Interviewer: The starting design is a 79-residue minibinder against dTMP kinase from Ditrysia.

The target sequence is: MRLRYLVKLSSLQAPLLVPSRVGCCISEKDLPDEAIHLLFSANRWERAQSIVDTLERGISVVVDRYCYSGVAFTAAKGLDINWCKAPDAGLPRPDRVFFLTMPLECVKQRKGFGDERYEVLDFQKKVSQTYESLKEDNWLVLDASRPIDVIEKQLLEESLNVVNSIGTKPIGKIWKQ

The binder starts as: MIFDDDDDDFDFPPPDGEGGKTKLVIIWSDDDDDDSETRRLRRRLLLAILLALYRDAKLPVKFFNDDGDFFVLDDDDDD

Co-folded model of the target and the binder:
């Protein structure tokens, strides 16, 4: 039986906005950053066996966000990056990571630019710097400022390339040697 | 805690051990900022990846997000 009352933890990664409550008795604003980070890691571990079982049945898995986001956001708040990575070490390693990035100049020109966005831009810069330190050889960086049709075509081609190149490799594990 | 599990792990090997094609593709996007355009962009690009796997590579695929939601693409929605 899983603890479901913490399912909406993703809203806790953006504490600059008023978080939404998800039927939980725990106030999200009262948890320290370390606790929030560990709860997201626990959710990943709760799902890890399902991911492995799915892959072993020959079903491909696509994940929107993963431990990389968890580490990047927590480290951007000032916590040590190695501490941030440790709880997720050993999770299933992706065969490919598509990293969509937006240049800061393009972010400044997005709709809704205003004074509070200076703090958001500074935080996003720290997140991006952390992502740079997390990159591995299975990452493909995609410039999200390009026309969407170009990005879609590239993603279609690169997804097929992954399928054709994987072979029978065993499922790897992240951040372990 | 009730286990209704069953050994649903049927060991049906792939039909013909040729090409053990797998497996894990992770997408994450840069973190969004609640901007609806960014969310629409991410969704559209995730769909492009899912279609590449499901329609072009002819693979079954499951989608997860990091907050625990997921769904499976299937082709029975032709009605």
């Amino acid at each position: 039986m899983r603890l479901r009352y913490l399912v909406k933890l993703s809203s806790l990664q953006a504490p600059l906005l008023v978080p939404s409550r998800v039927g939980c008795c725990i106030s999200e604003k009262d948890l320290p950053d370390e606790a929030i980070h560990l709860l997201f890691s626990a959710n990943r571990w709760e799902r890890a066996q399902s991911i492995v079982d799915t892959l072993e049945r020959g079903i491909s898995v696509v994940v929107d966000r993963y431990c990389y986001s968890g580490v990047a956001f927590t480290a951007a708040k000032g916590l040590d990056i190695n501490w941030c990575k440790a709880p997720d070490a050993g999770l299933p390693r992706p065969d490919r990571v598509f990293f969509l990035t937006m240049p800061l100049e393009c972010v400044k020109q997005r709709k809704g630019f205003g004074d509070e966005r200076y703090e958001v831009l500074d935080f996003q810069k720290k997140v991006s710097q952390t992502y740079e330190s997390l990159k591995e050889d299975n990452w493909l960086v995609l410039d999200a400022s390009r026309p969407i049709d170009v990005i879609e075509k590239q993603l279609l081609e690169e997804s097929l390339n992954v399928v054709n190149s994987i072979g029978t490799k065993p499922i790897g594990k992240i951040w372990k040697q | 805690m009730i286990f209704d599990d069953d050994d649903d792990d049927f060991d049906f090997p792939p039909p013909d051990g040729e090409g053990g094609k797998t497996k894990l593709v992770i997408i994450w996007s840069d973190d969004d900022d609640d901007d609806s355009e960014t969310r629409r962009l991410r969704r559209r690009l995730l769909l492009a990846i899912l279609l590449a796997l499901y329609r072009d590579a002819k693979l079954p695929v499951k989608f997860f997000n990091d907050d625990g939601d997921f769904f499976v693409l299937d082709d029975d929605d032709d009605d």

How does it sit?

Designer: Its first strand runs between two target strands, pairing with V61 to R65 on one side and D95 to L100 on the other. Its second strand pairs with target S60 to D64, and its helix lies against the target helix bearing I148, E152 and L155. All structures and effects on binding here are computed by a model, not measured.

Interviewer: What does the binder edit I27L do?

Designer: I27 pairs with the backbone of target V63 and R65 and touches F98. The predicted stability of the complex hardly changes, so the parent stays. Leucine only grazes those residues and target L100, apparently offering no advantage.

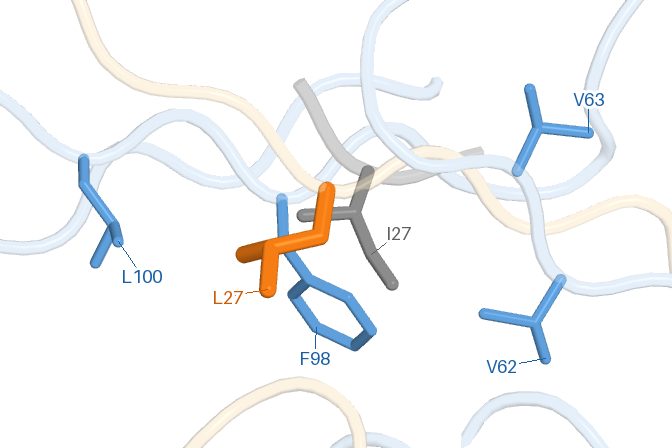
I27L near target V63, F98 and L100, with the old side chain gray, the new one orange and target residues blue. Dashes in these pictures mark polar contacts in a single prediction; the text follows the consensus of the predictions, so the two can differ.

Interviewer: And K23Y?

Designer: K23 rests against target L55 and pairs with V61. The edit is predicted to stabilize the complex greatly, and this mutant becomes the parent. The pose shifts, with the first strand sliding along its partners. Y23 settles among target I51, L55, V61, V63, P92 and P94 and hydrogen-bonds to Y66. A ring probably suits this largely nonpolar pocket better than a charged lysine would.

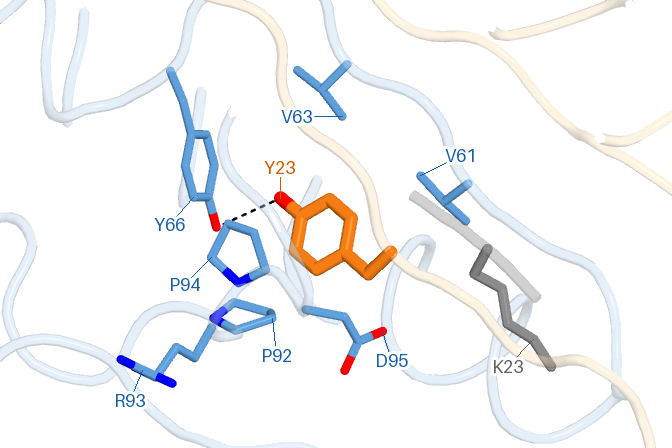
K23Y among target V61, Y66, P92 and P94, with the old binder overlaid on the new pose.

Interviewer: What about L24V+I49L+A57R+D75T?

Designer: L24 touches target R96, F98 and V162, and I49 touches V62, F98 and L155. A57 skims target L160 and V163, while D75 has no lasting partner. This set is predicted to destabilize the complex severely and is dropped. The model cannot place the binder reliably. Disturbed packing around target F98 is one possibility, but no edit can be singled out.

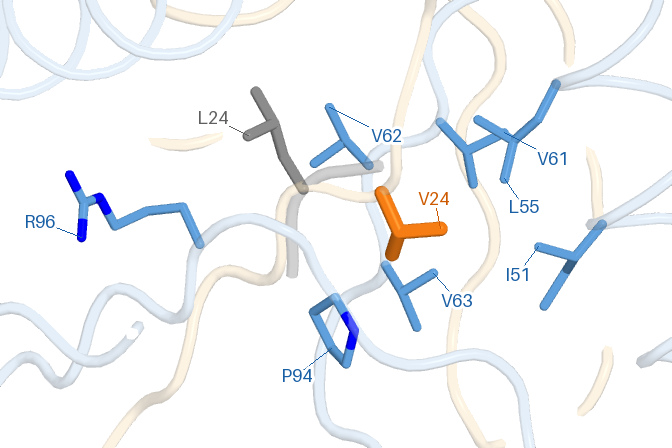
L24V with target V61, V62, V63 and R96.

Interviewer: How does G20Q+I27F+L50K+K62E fare?

Designer: G20's backbone bonds to target S60, and I27 now sits among V97, F99, Y131 and W139. L50 touches target V62, and K62 touches T54. The model predicts that these edits destabilize the complex, so the parent stands. F27 and E62 keep similar surroundings and Q20 moves to target V163 and G167, but K50 loses V62. Trading that nonpolar contact for a charge may contribute.

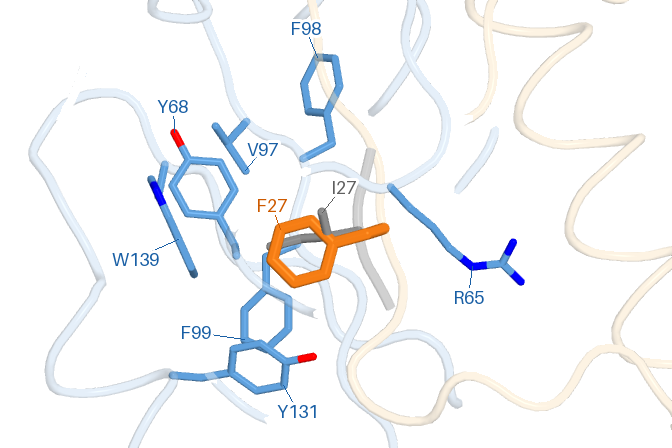
I27F beside target V97, F99, Y131 and W139.

Interviewer: What happens with R42D?

Designer: In this parent, R42 lies close to a like charge, target R65. Reversing its charge is predicted to destabilize the complex sharply, and the edit is discarded. No reliable pose emerges, so contacts cannot explain it. Target D64, which formed a salt bridge with R42 at the start, might repel an aspartate.

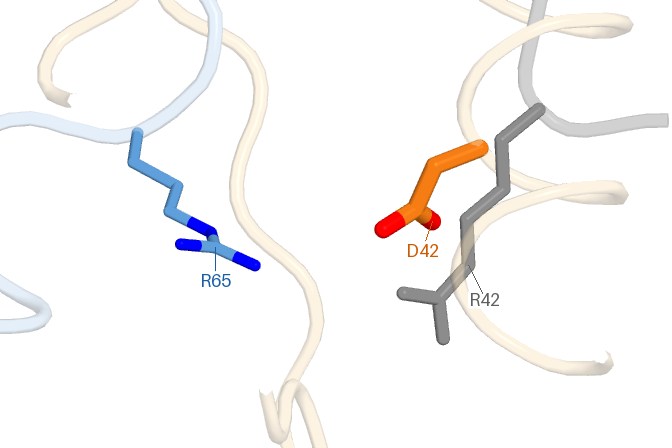
R42D near target R65.

Interviewer: And I26V+L45Y?

Designer: I26 pairs with target V63 and R65 and touches D64, F98 and L100. L45 lies among target L100, I148, I151, E152 and L155. Together the edits are predicted to stabilize the complex, giving a new parent. V26 keeps its backbone pairing and its contact with target F98, and Y45 keeps the leucine's neighbors. The ring may fill that groove more fully, though the smaller valine could matter too.

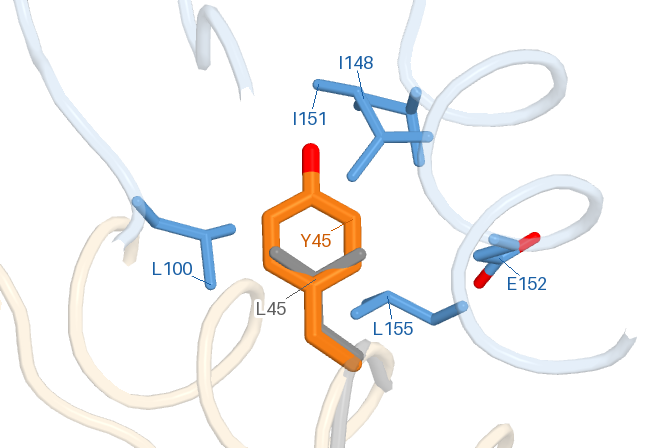
L45Y against target L100, I148, I151, E152 and L155.

Interviewer: What comes of V25I+I27L+W28T+D31E?

Designer: V25 touches target Y66, P94 and V97, and I27 sits by F99, Y131 and W139. W28 hydrogen-bonds to target D64, and D31 forms a salt bridge with R65. The combination is predicted to stabilize the complex and is carried forward. The first strand slides back to its original pairing, with I25 and L27 against target F98. T28 hydrogen-bonds to target S69 and Y131, and E31 forms a salt bridge with R110. A small hydroxyl side chain plausibly suits that partly polar site, but the edits share the credit.

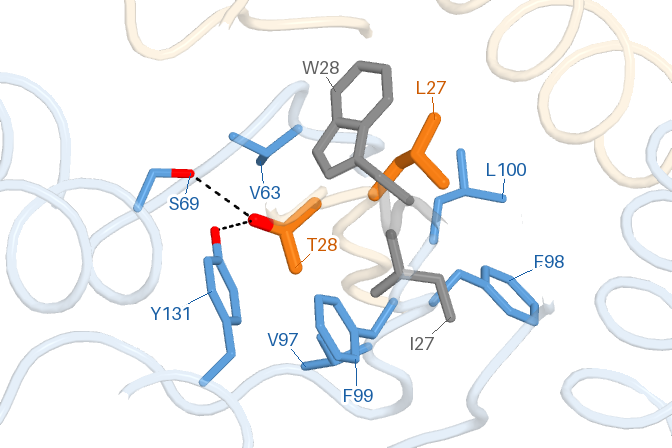
I27L and W28T near target S69, F98, L100 and Y131, with the old binder overlaid on the new pose.

Interviewer: How about V26F+T28M+D30Y+D77Y?

Designer: V26 now sits by target Y66, P94 and V97, and T28 bonds to S69 and Y131. D30 hydrogen-bonds to target T101 and S128, while D77 is free. This mutant is predicted to destabilize the complex and is set aside. F26 changes its backbone partners, and M28 and Y30 lose those hydrogen bonds, touching target L100 and V107 instead. Y77 reaches target R4 and Y5. The bulkier side chains probably fit poorly where the small ones anchored the strand.

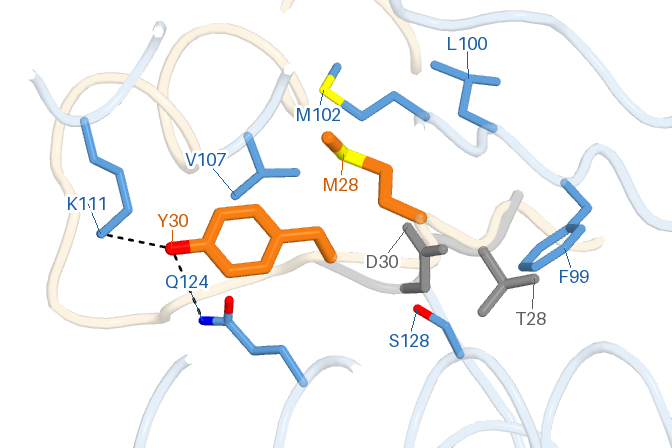
D30Y and T28M near target F99, L100, V107 and S128.

Interviewer: And E31D+R44F+L46Q+F64Y?

Designer: E31 and R44 form salt bridges with target R110 and E152, respectively. L46 touches target D64, and F64 touches R47, I51, V61 and V63. The prediction is that the set destabilizes the complex, so it is not kept. Q46 and Y64 gain hydrogen bonds to target D64 and S50, but both salt bridges disappear, which may outweigh those gains.

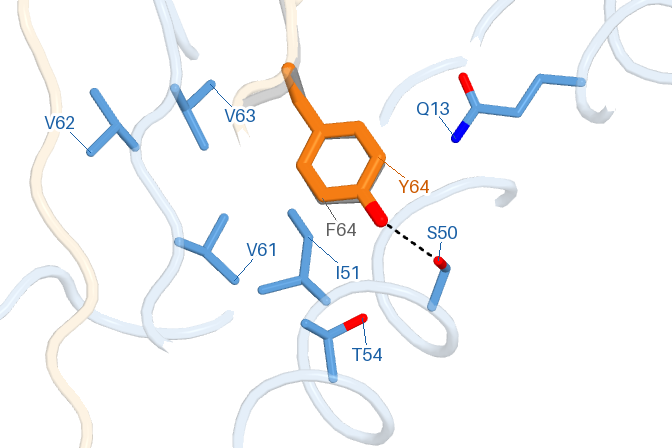
F64Y beside target S50, I51, V61 and V63.

Interviewer: What does A48V do?

Designer: A48 touches target E152. Predicted stability stays about level, and the parent is retained. Valine also reaches target L155 and L156, so there seems to be room for it, without a clear benefit.

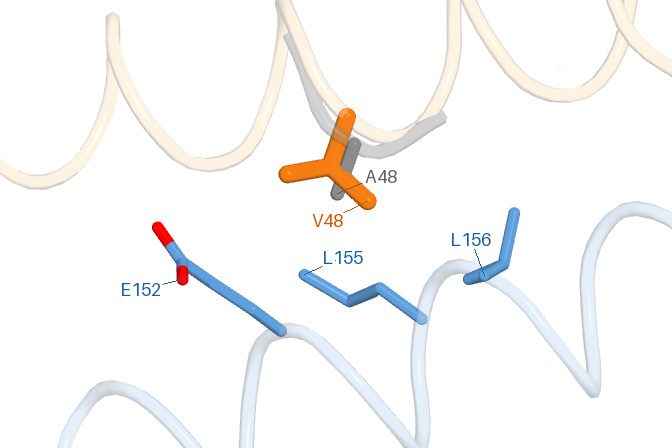
A48V against target E152, L155 and L156.

Interviewer: And D34N+A48V+K62L+F64I?

Designer: D34 has no regular partner, A48 meets target E152, K62 meets T54, and F64 lies by R47, I51, V61 and V63. These edits are predicted to stabilize the complex, and the mutant takes over as parent. N34 stays free and V48 again reaches target L155 and L156. L62 and I64 preserve the strand pairing, with I64 still against target I51, V61 and V63. Since A48V alone changed little, compact nonpolar side chains on the second strand are a plausible explanation, though they are not isolated.

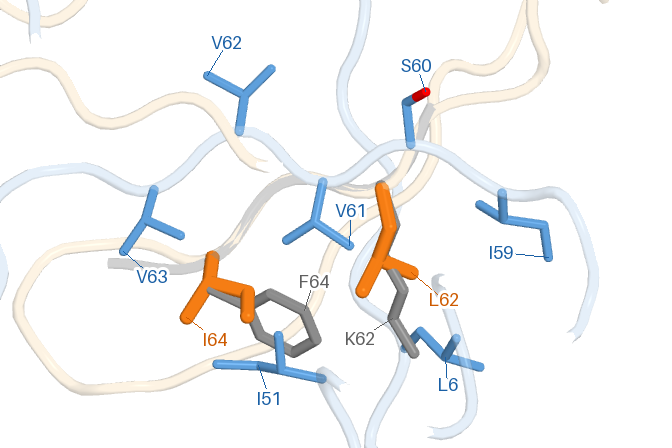
F64I and K62L near target I51, I59, V61 and V63.

Interviewer: What about K21P?

Designer: K21 only brushes target S60 and T168. The complex is predicted to be about as stable as before, so the edit is left out. Proline rests against target G167 and T168, a peripheral contact that seems to add little.

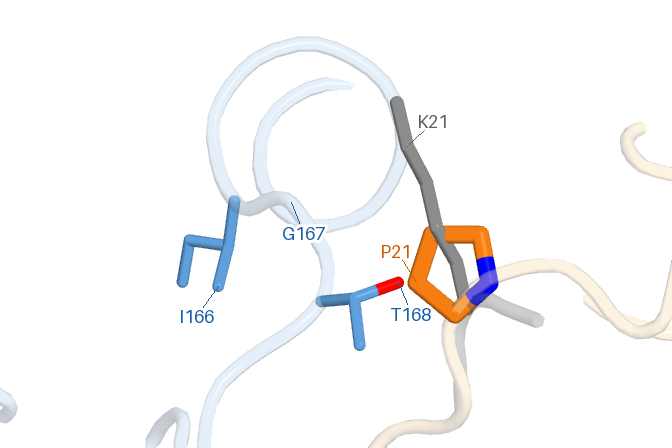
K21P beside target G167 and T168.

Interviewer: How does K21Q+Y23H+P60L+D74Q turn out?

Designer: K21 makes those same light contacts, and Y23 now lies against target V162, V163 and I166, bonding to the backbone of the latter two. P60 pairs with target S60, and D74 with R2. The mutant is predicted to destabilize the complex markedly and is dropped. Q21 touches target G167, and H23 loses the bond to V163. L60 and Q74 both lose their backbone pairing. Weaker anchoring at several strand ends may add up.

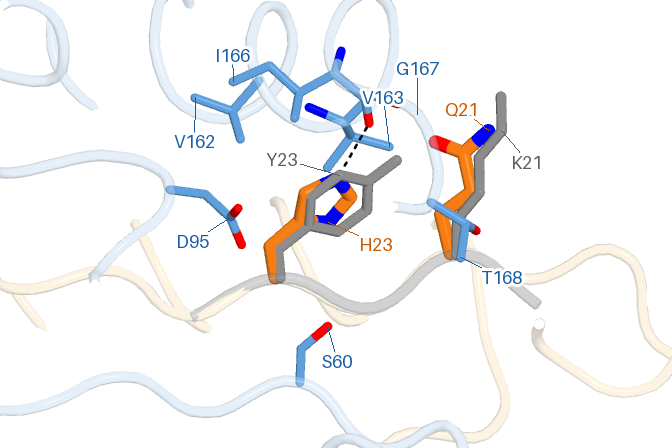
Y23H and K21Q near target V162, V163, I166 and G167.

Interviewer: And I2T+F3M+R42G+V61I?

Designer: I2 and F3 make no persistent contact. R42 now forms a salt bridge with target D64, still near R65, and V61 grazes I59 and S60. The predicted effect is negligible, and the parent holds. T2, M3 and G42 are all free of the target, while I61 touches its S60. The arginine thus looks dispensable here, suggesting that R42D suffered from adding an acid rather than from losing a base.

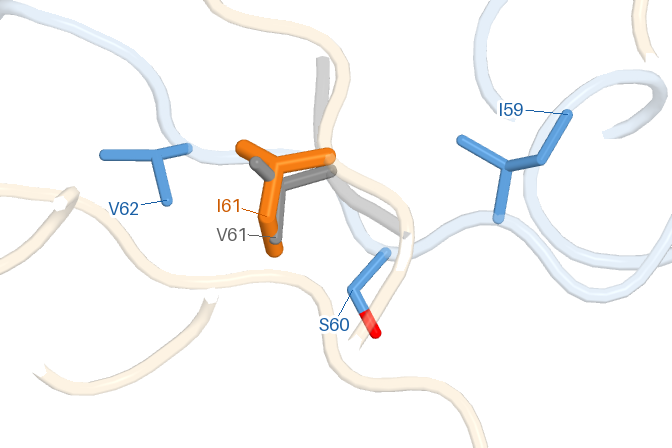
V61I near target I59, S60 and V62.

Interviewer: What does D7E+P15V change?

Designer: Both are loop positions without a consistent target partner. The pair is predicted neither to stabilize nor to destabilize the complex noticeably, and is not adopted. E7 stays free and V15 touches target G58, probably too marginal a contact to matter.

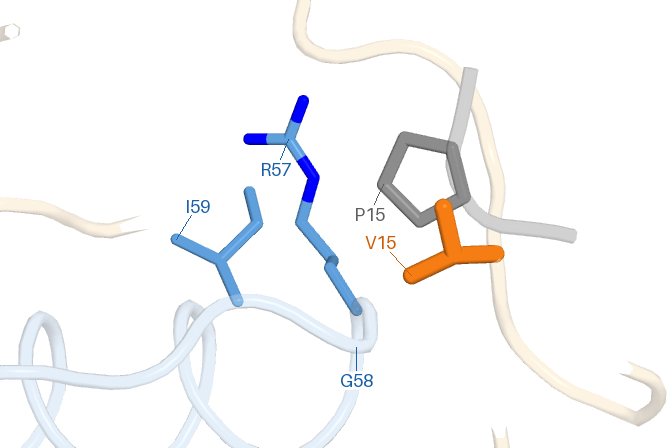
P15V near target R57, G58 and I59, with the old binder overlaid on the new pose.

Interviewer: And D7E+L41R?

Designer: D7 is free, and L41 touches target I148. Predicted stability is essentially unchanged, so the parent remains. E7 again finds no partner. R41 keeps the contact with target I148, perhaps through its carbon chain, and its closeness to the like-charged R110 appears tolerated.

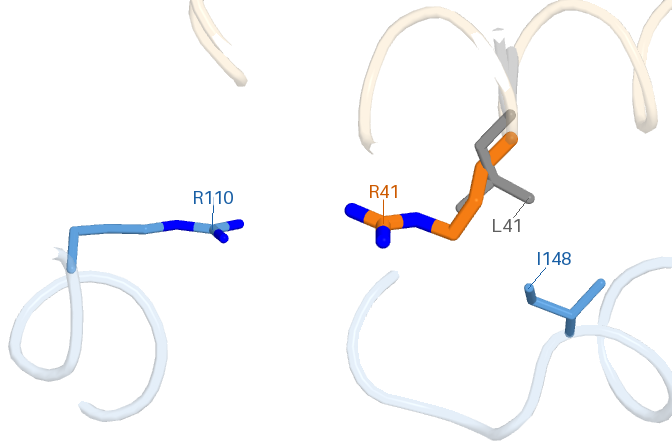
L41R between target R110 and I148.

Interviewer: Which design is best overall?

Designer: The one carrying K23Y+V25I+I26V+I27L+W28T+D31E+D34N+L45Y+A48V+K62L+F64I. Relative to the start, it is predicted to stabilize the complex greatly, and its modelled interface is confident.

Its sequence is: MIFDDDDDDFDFPPPDGEGGKTYLIVLTSDEDDNDSETRRLRRRYLLVILLALYRDAKLPVLFINDDGDFFVLDDDDDD

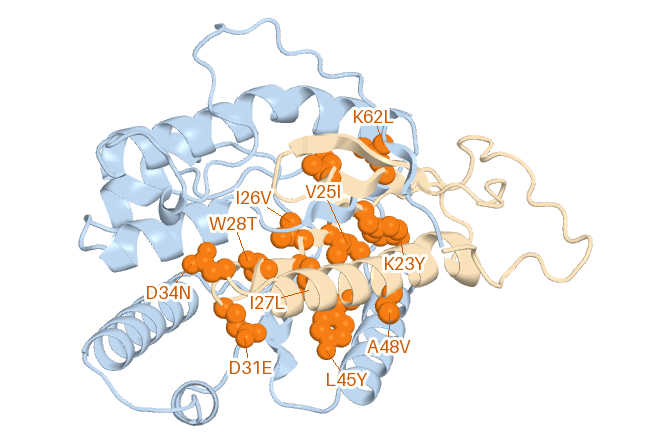
The final complex, with the target pale blue, the binder pale orange and side chains that differ from the start as orange spheres.

Interviewer: What does this target want from a binder?

Designer: The predictions favor a strand paired on both edges, with tyrosine at binder position 23, aliphatic residues at 24 to 27, and small hydrogen-bonding residues at 28 and 30 facing target S69, Y131, T101 and S128. On the helix, they favor Y45 and nonpolar 49 and 50 against target L100, L155, F98 and V62, with R44 opposite E152. On the second strand, they favor P60 followed by aliphatic 62 and 64. Much of this rests on combined edits, as do the cautions against bulk at 26, 28 and 30, a charge at 50, and lost backbone pairing at 60 and 74. The clearest single thing to avoid is aspartate at binder position 42.